# Mutating a nanobody against a Caballeronia hydrogenase maturation factor

Target, a hydrogenase maturation factor from Caballeronia (possibly a single domain): MKRTYAYRGFSIVVETDAAIESSRKTTVGSTDGYFAIVQIATLEGEPITSPVRLTAFGERPFATEADTLMAGHSAGQRIIEDVLNADRDGQSDARK

Starting nanobody, numbered sequentially along the chain: EVQLQASGGGLVQAGGSLRLSCAASRSIFRNGARGWYRQAPGKQRELVASITSGGSTNYPDSVKGRFAISRDNAENTVYLQMNSLKPEDTAVYYCNTRLPDGVSFWGQGTQVTVSS

Here is the predicted structure of the unmutated complex.
Amino acid sequence: MKRTYAYRGFSIVVETDAAIESSRKTTVGSTDGYFAIVQIATLEGEPITSPVRLTAFGERPFATEADTLMAGHSAGQRIIEDVLNADRDGQSDARK
Amino acid sequence: EVQLQASGGGLVQAGGSLRLSCAASRSIFRNGARGWYRQAPGKQRELVASITSGGSTNYPDSVKGRFAISRDNAENTVYLQMNSLKPEDTAVYYCNTRLPDGVSFWGQGTQVTVSS
């Protein structure tokens, strides 16, 4: 699944990637879960970052696609804040 | 620009060595705990090395004494020195940065293949 969110002049592209245990027959959905793949792009959709993969607590997959998308959206906002803090929002930095 | 990249993998014979690198281009990716993990086909991802912001390291017994994590003075890059490699070390190796809230960012993995 893939969702795009607008945030502070950027697009956050979040893709869910199912965590599948290879040859093991695990049917418990919570153990398979999902990873988020997050990429920041321009509002026109042109990527400005490499994709990064996210996991939940304990380096585990997220339990549901909804949790995965929410985490990816939140992480994307934090990446954008880091980008903007380096360029525009320097009043909280060391002025260097 | 925003990157967390693992590199340095390859094919090596048993008993050989490899050094993996993981560069973090942004402060969000370098101001947390850094770690190396691996995942072989059909197996769960497992920790192989971690290093805190204070420099404390941790290793599972399966690699202790063979693998060493380190980071440079600027903390932009962490390294994994892998010695005495075995075929069972064959996996895709990933680096991560764990944020204080428990969410981890992962870079692209690098394939390590150890032939007997």

All structures and binding effects described here were computed, and none was measured.

## 1. L99V + G102Q

The starting nanobody served as the first reference. In its CDR3, L99 grazed target R78 and G102 lay lightly against target A56 and F57. The pair of mutations was predicted to weaken binding severely. No reliable bound structure emerged, so neither could be singled out.

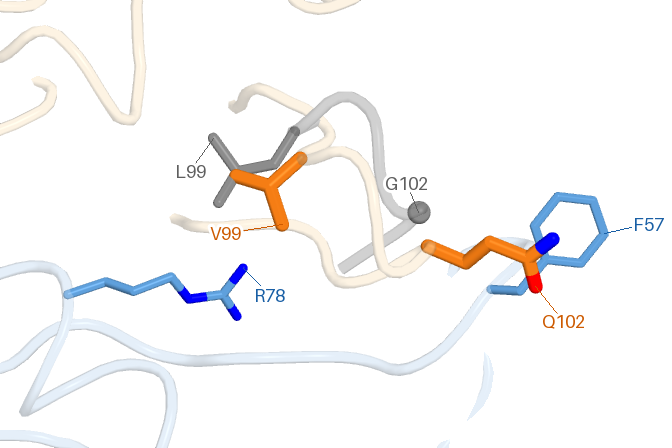
G102Q and L99V near target F57 and R78, with old side chains gray, new ones orange and target residues blue. The close-ups each come from a single predicted structure, whose polar contacts are dashed; the text counts only contacts that most of the models share.

## 2. N96R + G102L + F105H

N96 and G102 made only faint contacts, whereas F105 rested on a hydrophobic patch of target V52, L54, A75 and I79. A large loss of binding was predicted, and the nanobody's placement became uncertain. Polar histidine probably suited that patch poorly.

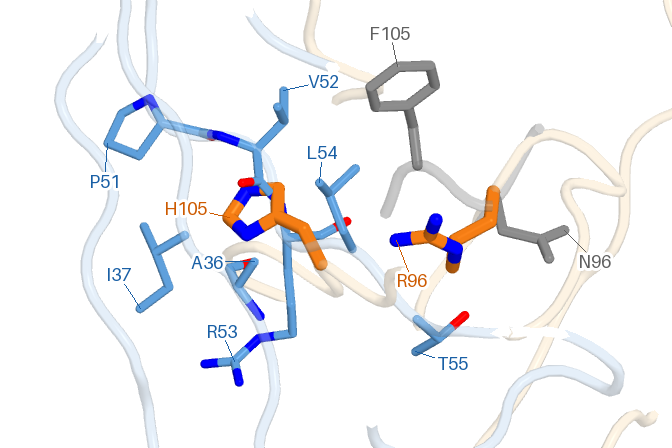
F105H and N96R, overlaid on the reference pose, near target V52, R53 and L54.

## 3. I28F + D101G + S104D

CDR1 residue I28 lay against target R78, I79 and D82, D101 brushed target F57 and R78, and S104 formed a backbone hydrogen bond with target T55. The candidate was predicted to destabilize the complex greatly. Its contacts could not be trusted, although aspartate near target E59 may have introduced repulsion.

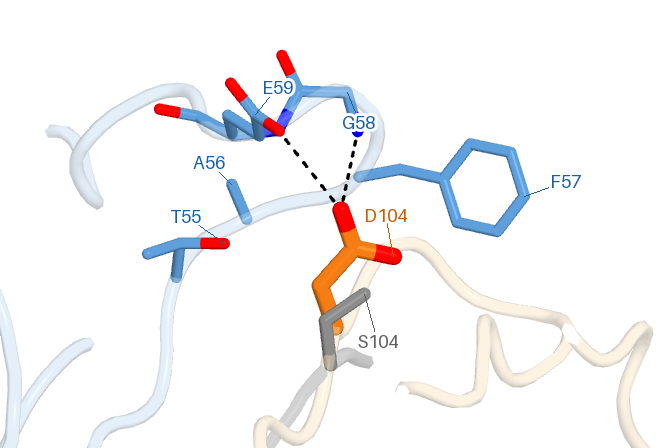
S104D beside target T55 to E59.

## 4. R98M + S104T

R98 had no persistent partner, and S104 paired with the backbone of target T55. These mutations were predicted to strengthen binding, and the candidate became the reference. M98 settled against target F57, while T104 kept the backbone pairing, touched target G58 and hydrogen-bonded to its backbone. Binder L99 also closed on target R78. Both new side chains plausibly fitted the target's loop better, but their contributions were not separated.

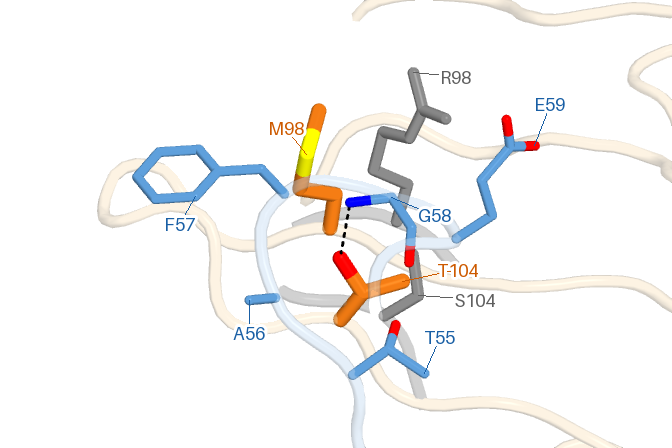
S104T and R98M beside target T55 to E59.

## 5. R26M + D101G + F105Y

In the new reference, R26 skimmed target D82, V83 and A86, D101 formed a salt bridge with target R78, and F105 covered target V52, L54 and A75. Binding was predicted to diminish sharply, with no dependable structure. Removing the salt bridge or pushing a hydroxyl into the hydrophobic patch could each have contributed.

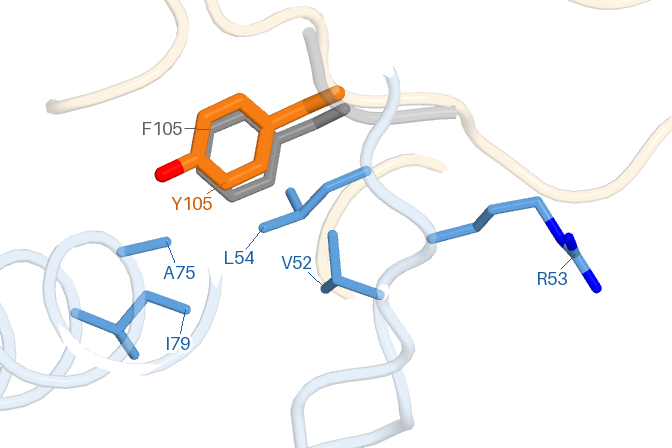
F105Y among target V52, L54, A75 and I79.

## 6. S27I + M98I + T104R

S27 hydrogen-bonded to target D82, M98 leaned on target F57, and T104 bonded to the backbone of target T55 and G58. The prediction was a strongly destabilized complex of uncertain geometry. Arginine may have been too long for a position so close to the target's backbone.

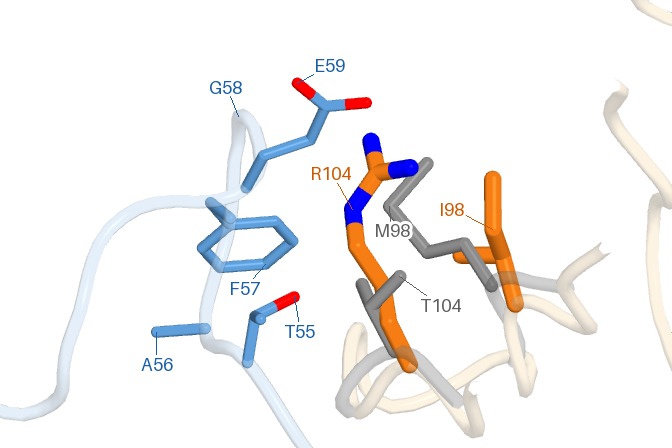
T104R and M98I beside target T55 to E59.

## 7. I28T + G102I + T104N

I28 was in slight contact with target I79 and D82. G102 formed a backbone hydrogen bond with target F57, next to the bonds from T104 to target T55 and G58. Together the mutations were predicted to weaken binding drastically. No convincing arrangement was found, perhaps because two larger side chains crowded the same target loop.

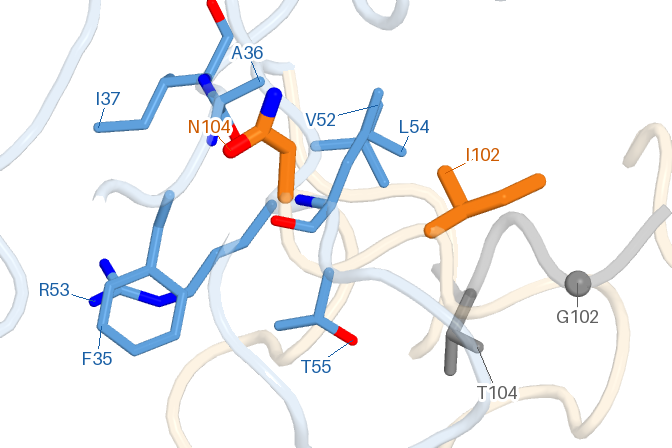
G102I and T104N, overlaid on the reference pose, near target V52 to T55.

## 8. I28V + T104Y

This candidate again altered I28, at the edge of target I79 and D82, and T104, against target T55 and G58. It was predicted to diminish binding greatly and could not be placed with confidence. The bulky tyrosine was a likelier cause than the modest shortening to valine.

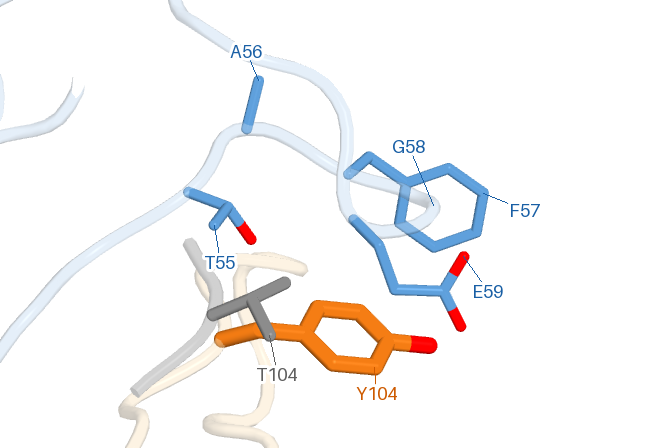
T104Y beside target T55 to E59.

## 9. S27I

The hydroxyl of S27 offered a hydrogen bond to target D82. Isoleucine was predicted to leave binding essentially unchanged, and the reference was retained. I27 simply rested against D82, suggesting that the bond was dispensable and that the other mutations drove the loss in candidate 6.

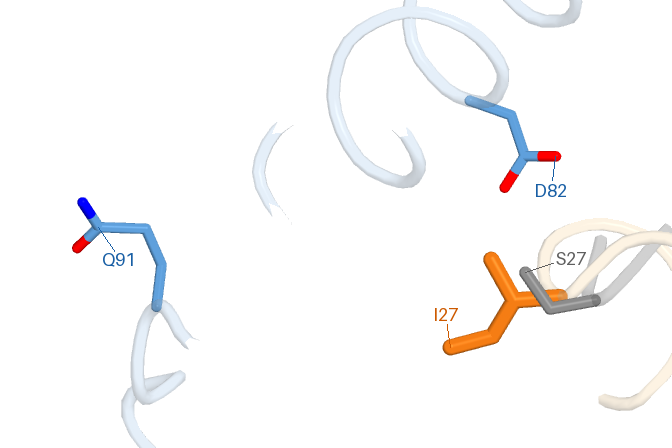
S27I near target D82 and Q91.

## 10. L99R + F105I

L99 lay along target R78, and F105 sat on target V52, L54 and A75. A major destabilization of the complex was predicted, leaving the binding mode unresolved. Arginine would have faced a like charge, while isoleucine would have covered less of the patch than an aromatic ring.

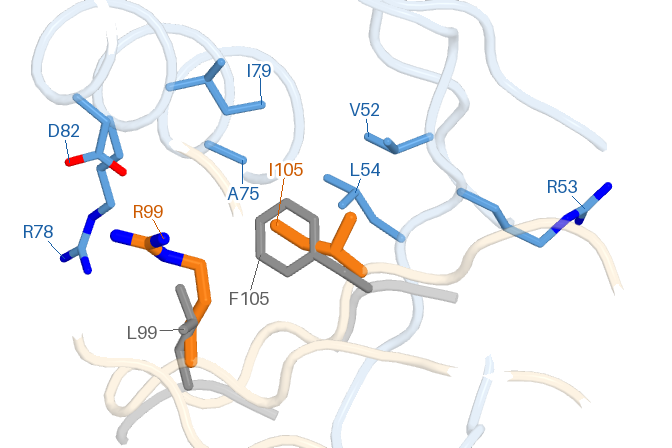
F105I and L99R near target V52, L54, A75 and R78.

## 11. G102P

G102 met target F57 through a backbone hydrogen bond. Proline here was predicted to weaken binding. P102 kept that bond and added side-chain contact with F57, and binder T104 gained a bond to the backbone of target A56, but binder L99 lost its hold on target R78. The rigid ring may have distorted a loop that relied on glycine's conformational freedom.

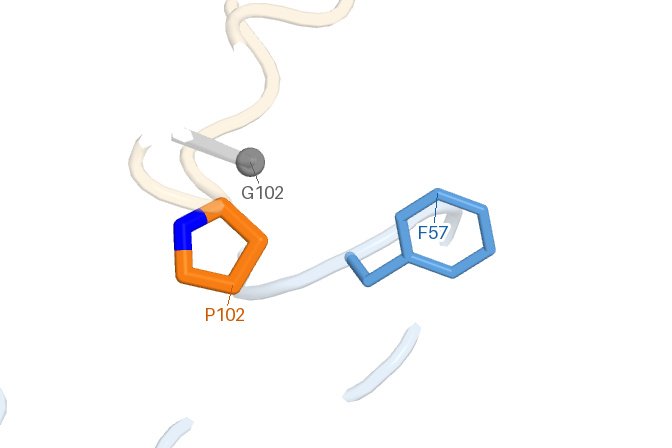
G102P beside target F57.

## 12. S53G + D101R + G102R

S53, in CDR2, had no lasting target contact, whereas D101 paired with target R78 and G102 with the backbone of target F57. The three mutations were predicted to diminish binding steeply. No credible complex formed, possibly because two arginines near R78 turned attraction into repulsion.

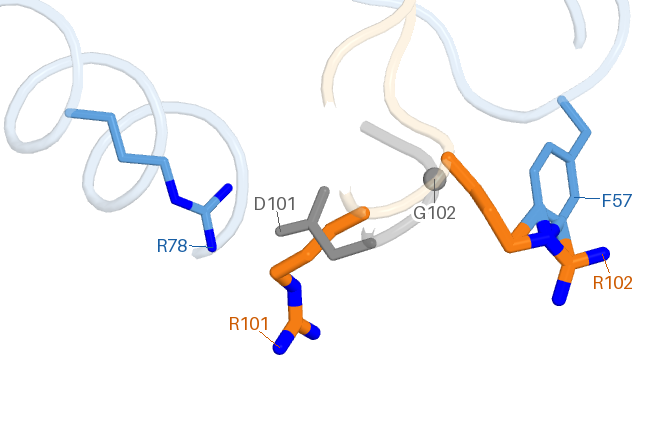
G102R and D101R near target F57 and R78.

## 13. L99Q + G102N

L99 contacted target R78, and G102 bonded to the backbone of target F57. This candidate was predicted to destabilize the complex. Q99 hydrogen-bonded to R78 and binder I28 moved onto target I79, but N102 touched F57 without the backbone bond. The new contacts apparently did not compensate for replacing the glycine, the leucine or both.

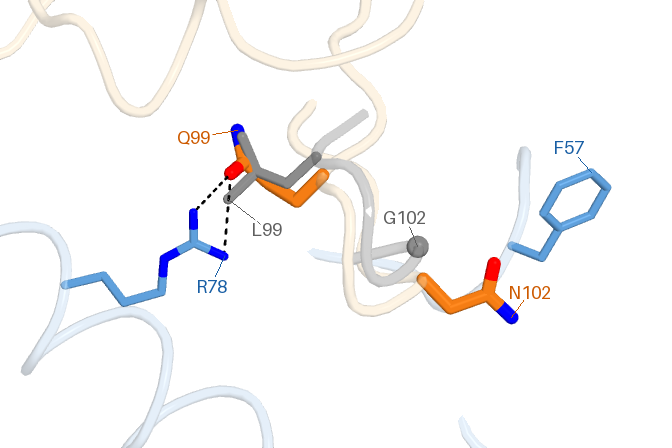
G102N and L99Q near target F57 and R78.

## 14. L99M + T104S + F105W

L99 adjoined target R78, T104 engaged target T55 and G58, and F105 occupied the patch at target V52, L54 and A75. The combination was predicted to boost binding and became the reference. W105 extended its reach to target I79, and S104 bonded to the backbone of target T55, A56 and G58, while M99 only grazed R78. Binder V103 and W106 gained contacts with target F62 and L54, respectively, although binder R45 approached the like-charged target R53. Fuller coverage by the larger ring was a plausible explanation, but W105 was not tested alone.

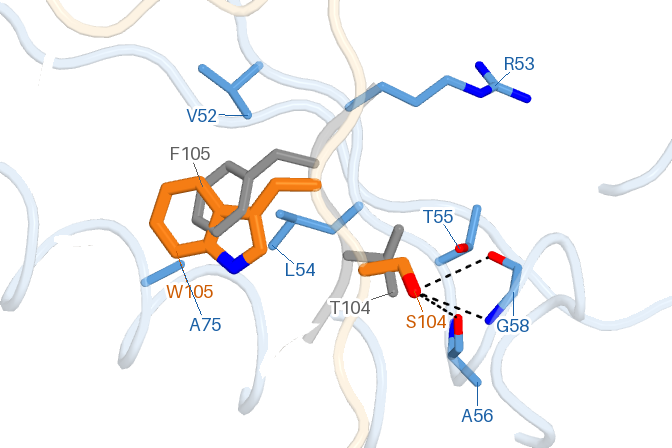
T104S and F105W near target V52 to A56, G58 and A75.

## 15. G32E + M99L + W105F

G32, in CDR1, made no steady contact, M99 brushed target R78, and W105 spanned target V52, L54, A75 and I79. Binding was predicted to weaken greatly, and no trustworthy structure remained. Because L99 and F105 had supported well-defined complexes before, G32E was the main suspect, perhaps through disturbing CDR1.

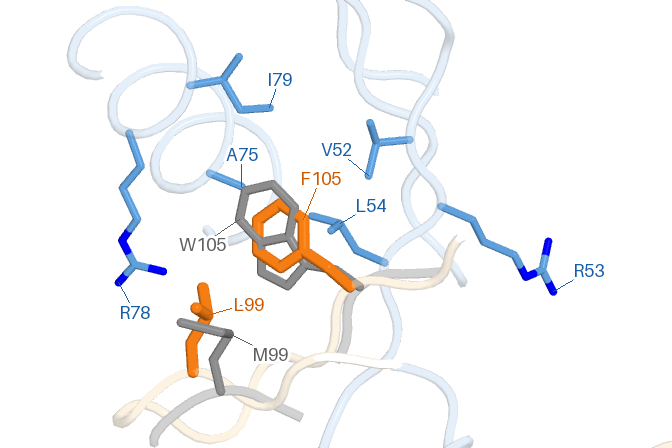
W105F and M99L near target V52, L54, A75, R78 and I79.

## 16. S27K

S27 still hydrogen-bonded to target D82. Lysine was predicted to stabilize the complex, so it was carried forward into the reference. K27 made only slight contact with D82, which did not explain the gain. Added positive charge near that aspartate may have helped, and neighboring binder R26 formed a salt bridge with it in this model.

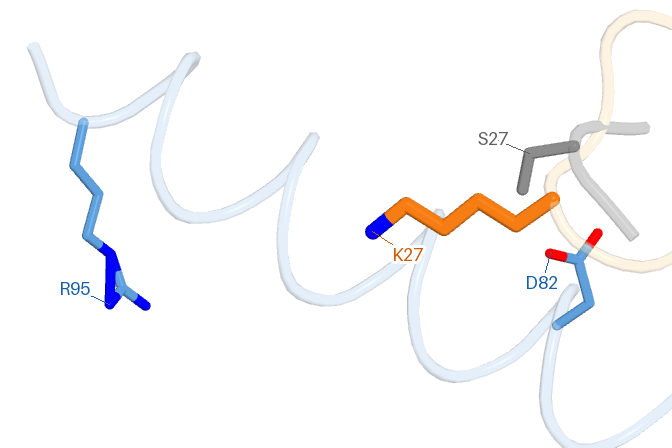
S27K near target D82 and R95.

## 17. G102I + S104L + W105Y

G102 and S104 bonded to the target backbone from T55 to G58, and W105 filled the hydrophobic patch. The mutations were predicted to destabilize the complex profoundly, with no assured orientation. Crowding along the backbone and a smaller, hydroxyl-bearing ring were both possible causes.

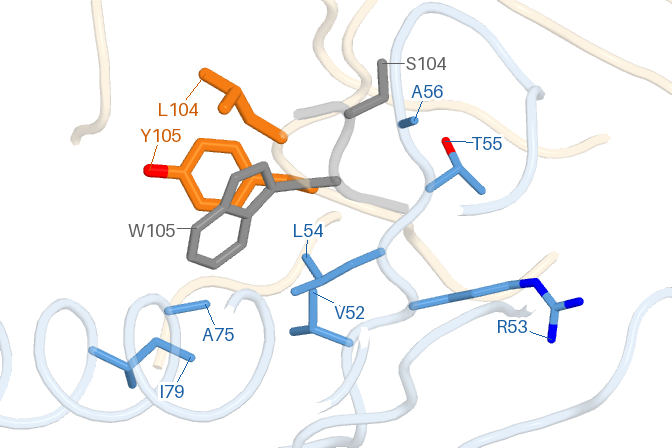
S104L and W105Y, overlaid on the reference pose, near target V52 to A56, A75 and I79.

## 18. I28N + W105L

I28 pressed against target R78 and D82, and W105 against target V52, L54, A75 and I79. A steep drop in binding was predicted, and the interface became ill-defined. Both mutations removed hydrophobic surface, which probably loosened the hold on the target's helix.

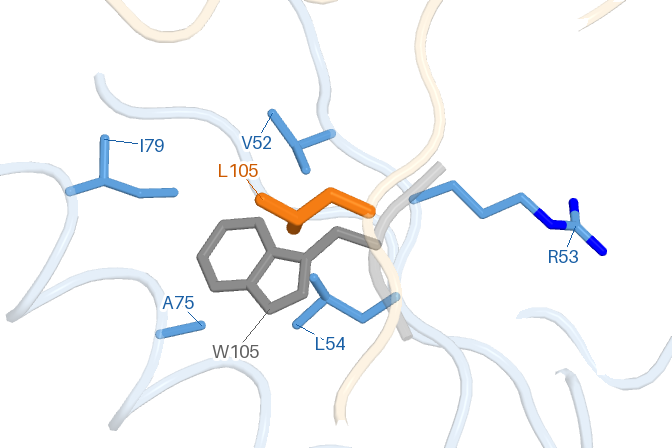
W105L among target V52, L54, A75 and I79.

## 19. S104N

S104 hydrogen-bonded to the backbone of target T55, A56 and G58. Asparagine alone was predicted to diminish binding greatly. N104 preserved those bonds and added contact with G58, but binder G102 lost its backbone bond to target F57. The larger side chain may have displaced the adjacent loop, consistent with the losses in every candidate that put something larger than threonine here.

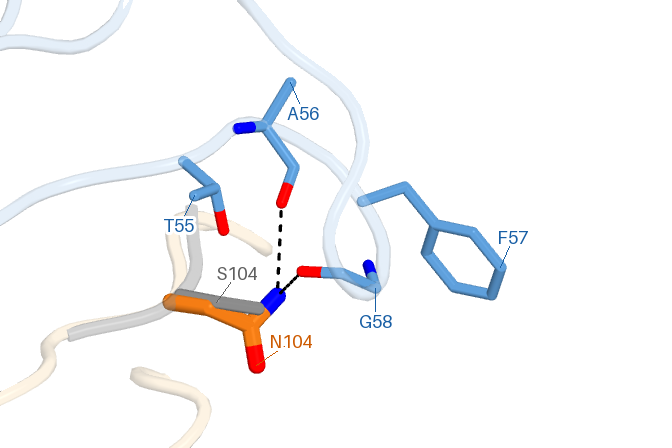
S104N beside target T55 to G58.

## What the predictions favor

The best design was candidate 16, which differed from the start by S27K + R98M + L99M + F105W and was predicted to bind far more strongly.

Its sequence: EVQLQASGGGLVQAGGSLRLSCAASRKIFRNGARGWYRQAPGKQRELVASITSGGSTNYPDSVKGRFAISRDNAENTVYLQMNSLKPEDTAVYYCNTMMPDGVSWWGQGTQVTVSS

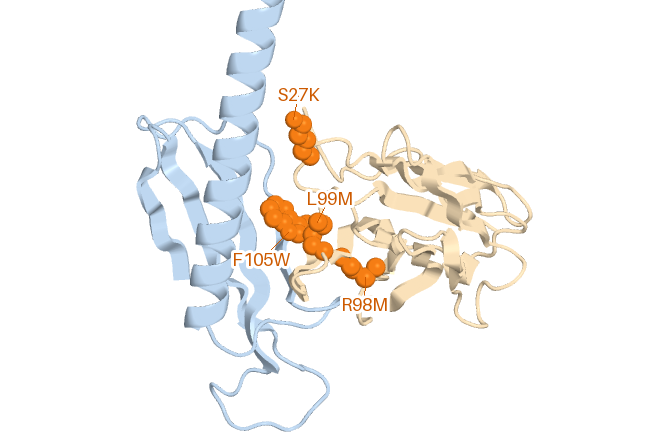
The final complex, with the target pale blue, the nanobody pale orange and side chains that differ from the start as orange spheres.

The modelled interface rested on backbone pairing of binder G102, S104 and W106 with target F57, T55 and R53, respectively. Along this stretch the predictions favored glycine at 102 and a small hydroxyl side chain, serine or threonine, at 104. At binder position 105 they favored a large, mostly nonpolar aromatic ring over target V52, L54, A75 and I79, with tryptophan in the best design. Methionine at 98 and 99 accompanied gains, though neither was isolated. Beside target D82, the predictions favored lysine at binder position 27, with R26 and the hydrophobic I28 retained.

They disfavored larger residues at binder positions 102 and 104, even when these added contacts. Less certainly, since such mutations came in combination, they also disfavored polar or aliphatic residues at 105, replacement of G32, loss of D101 and positive charge facing target R78.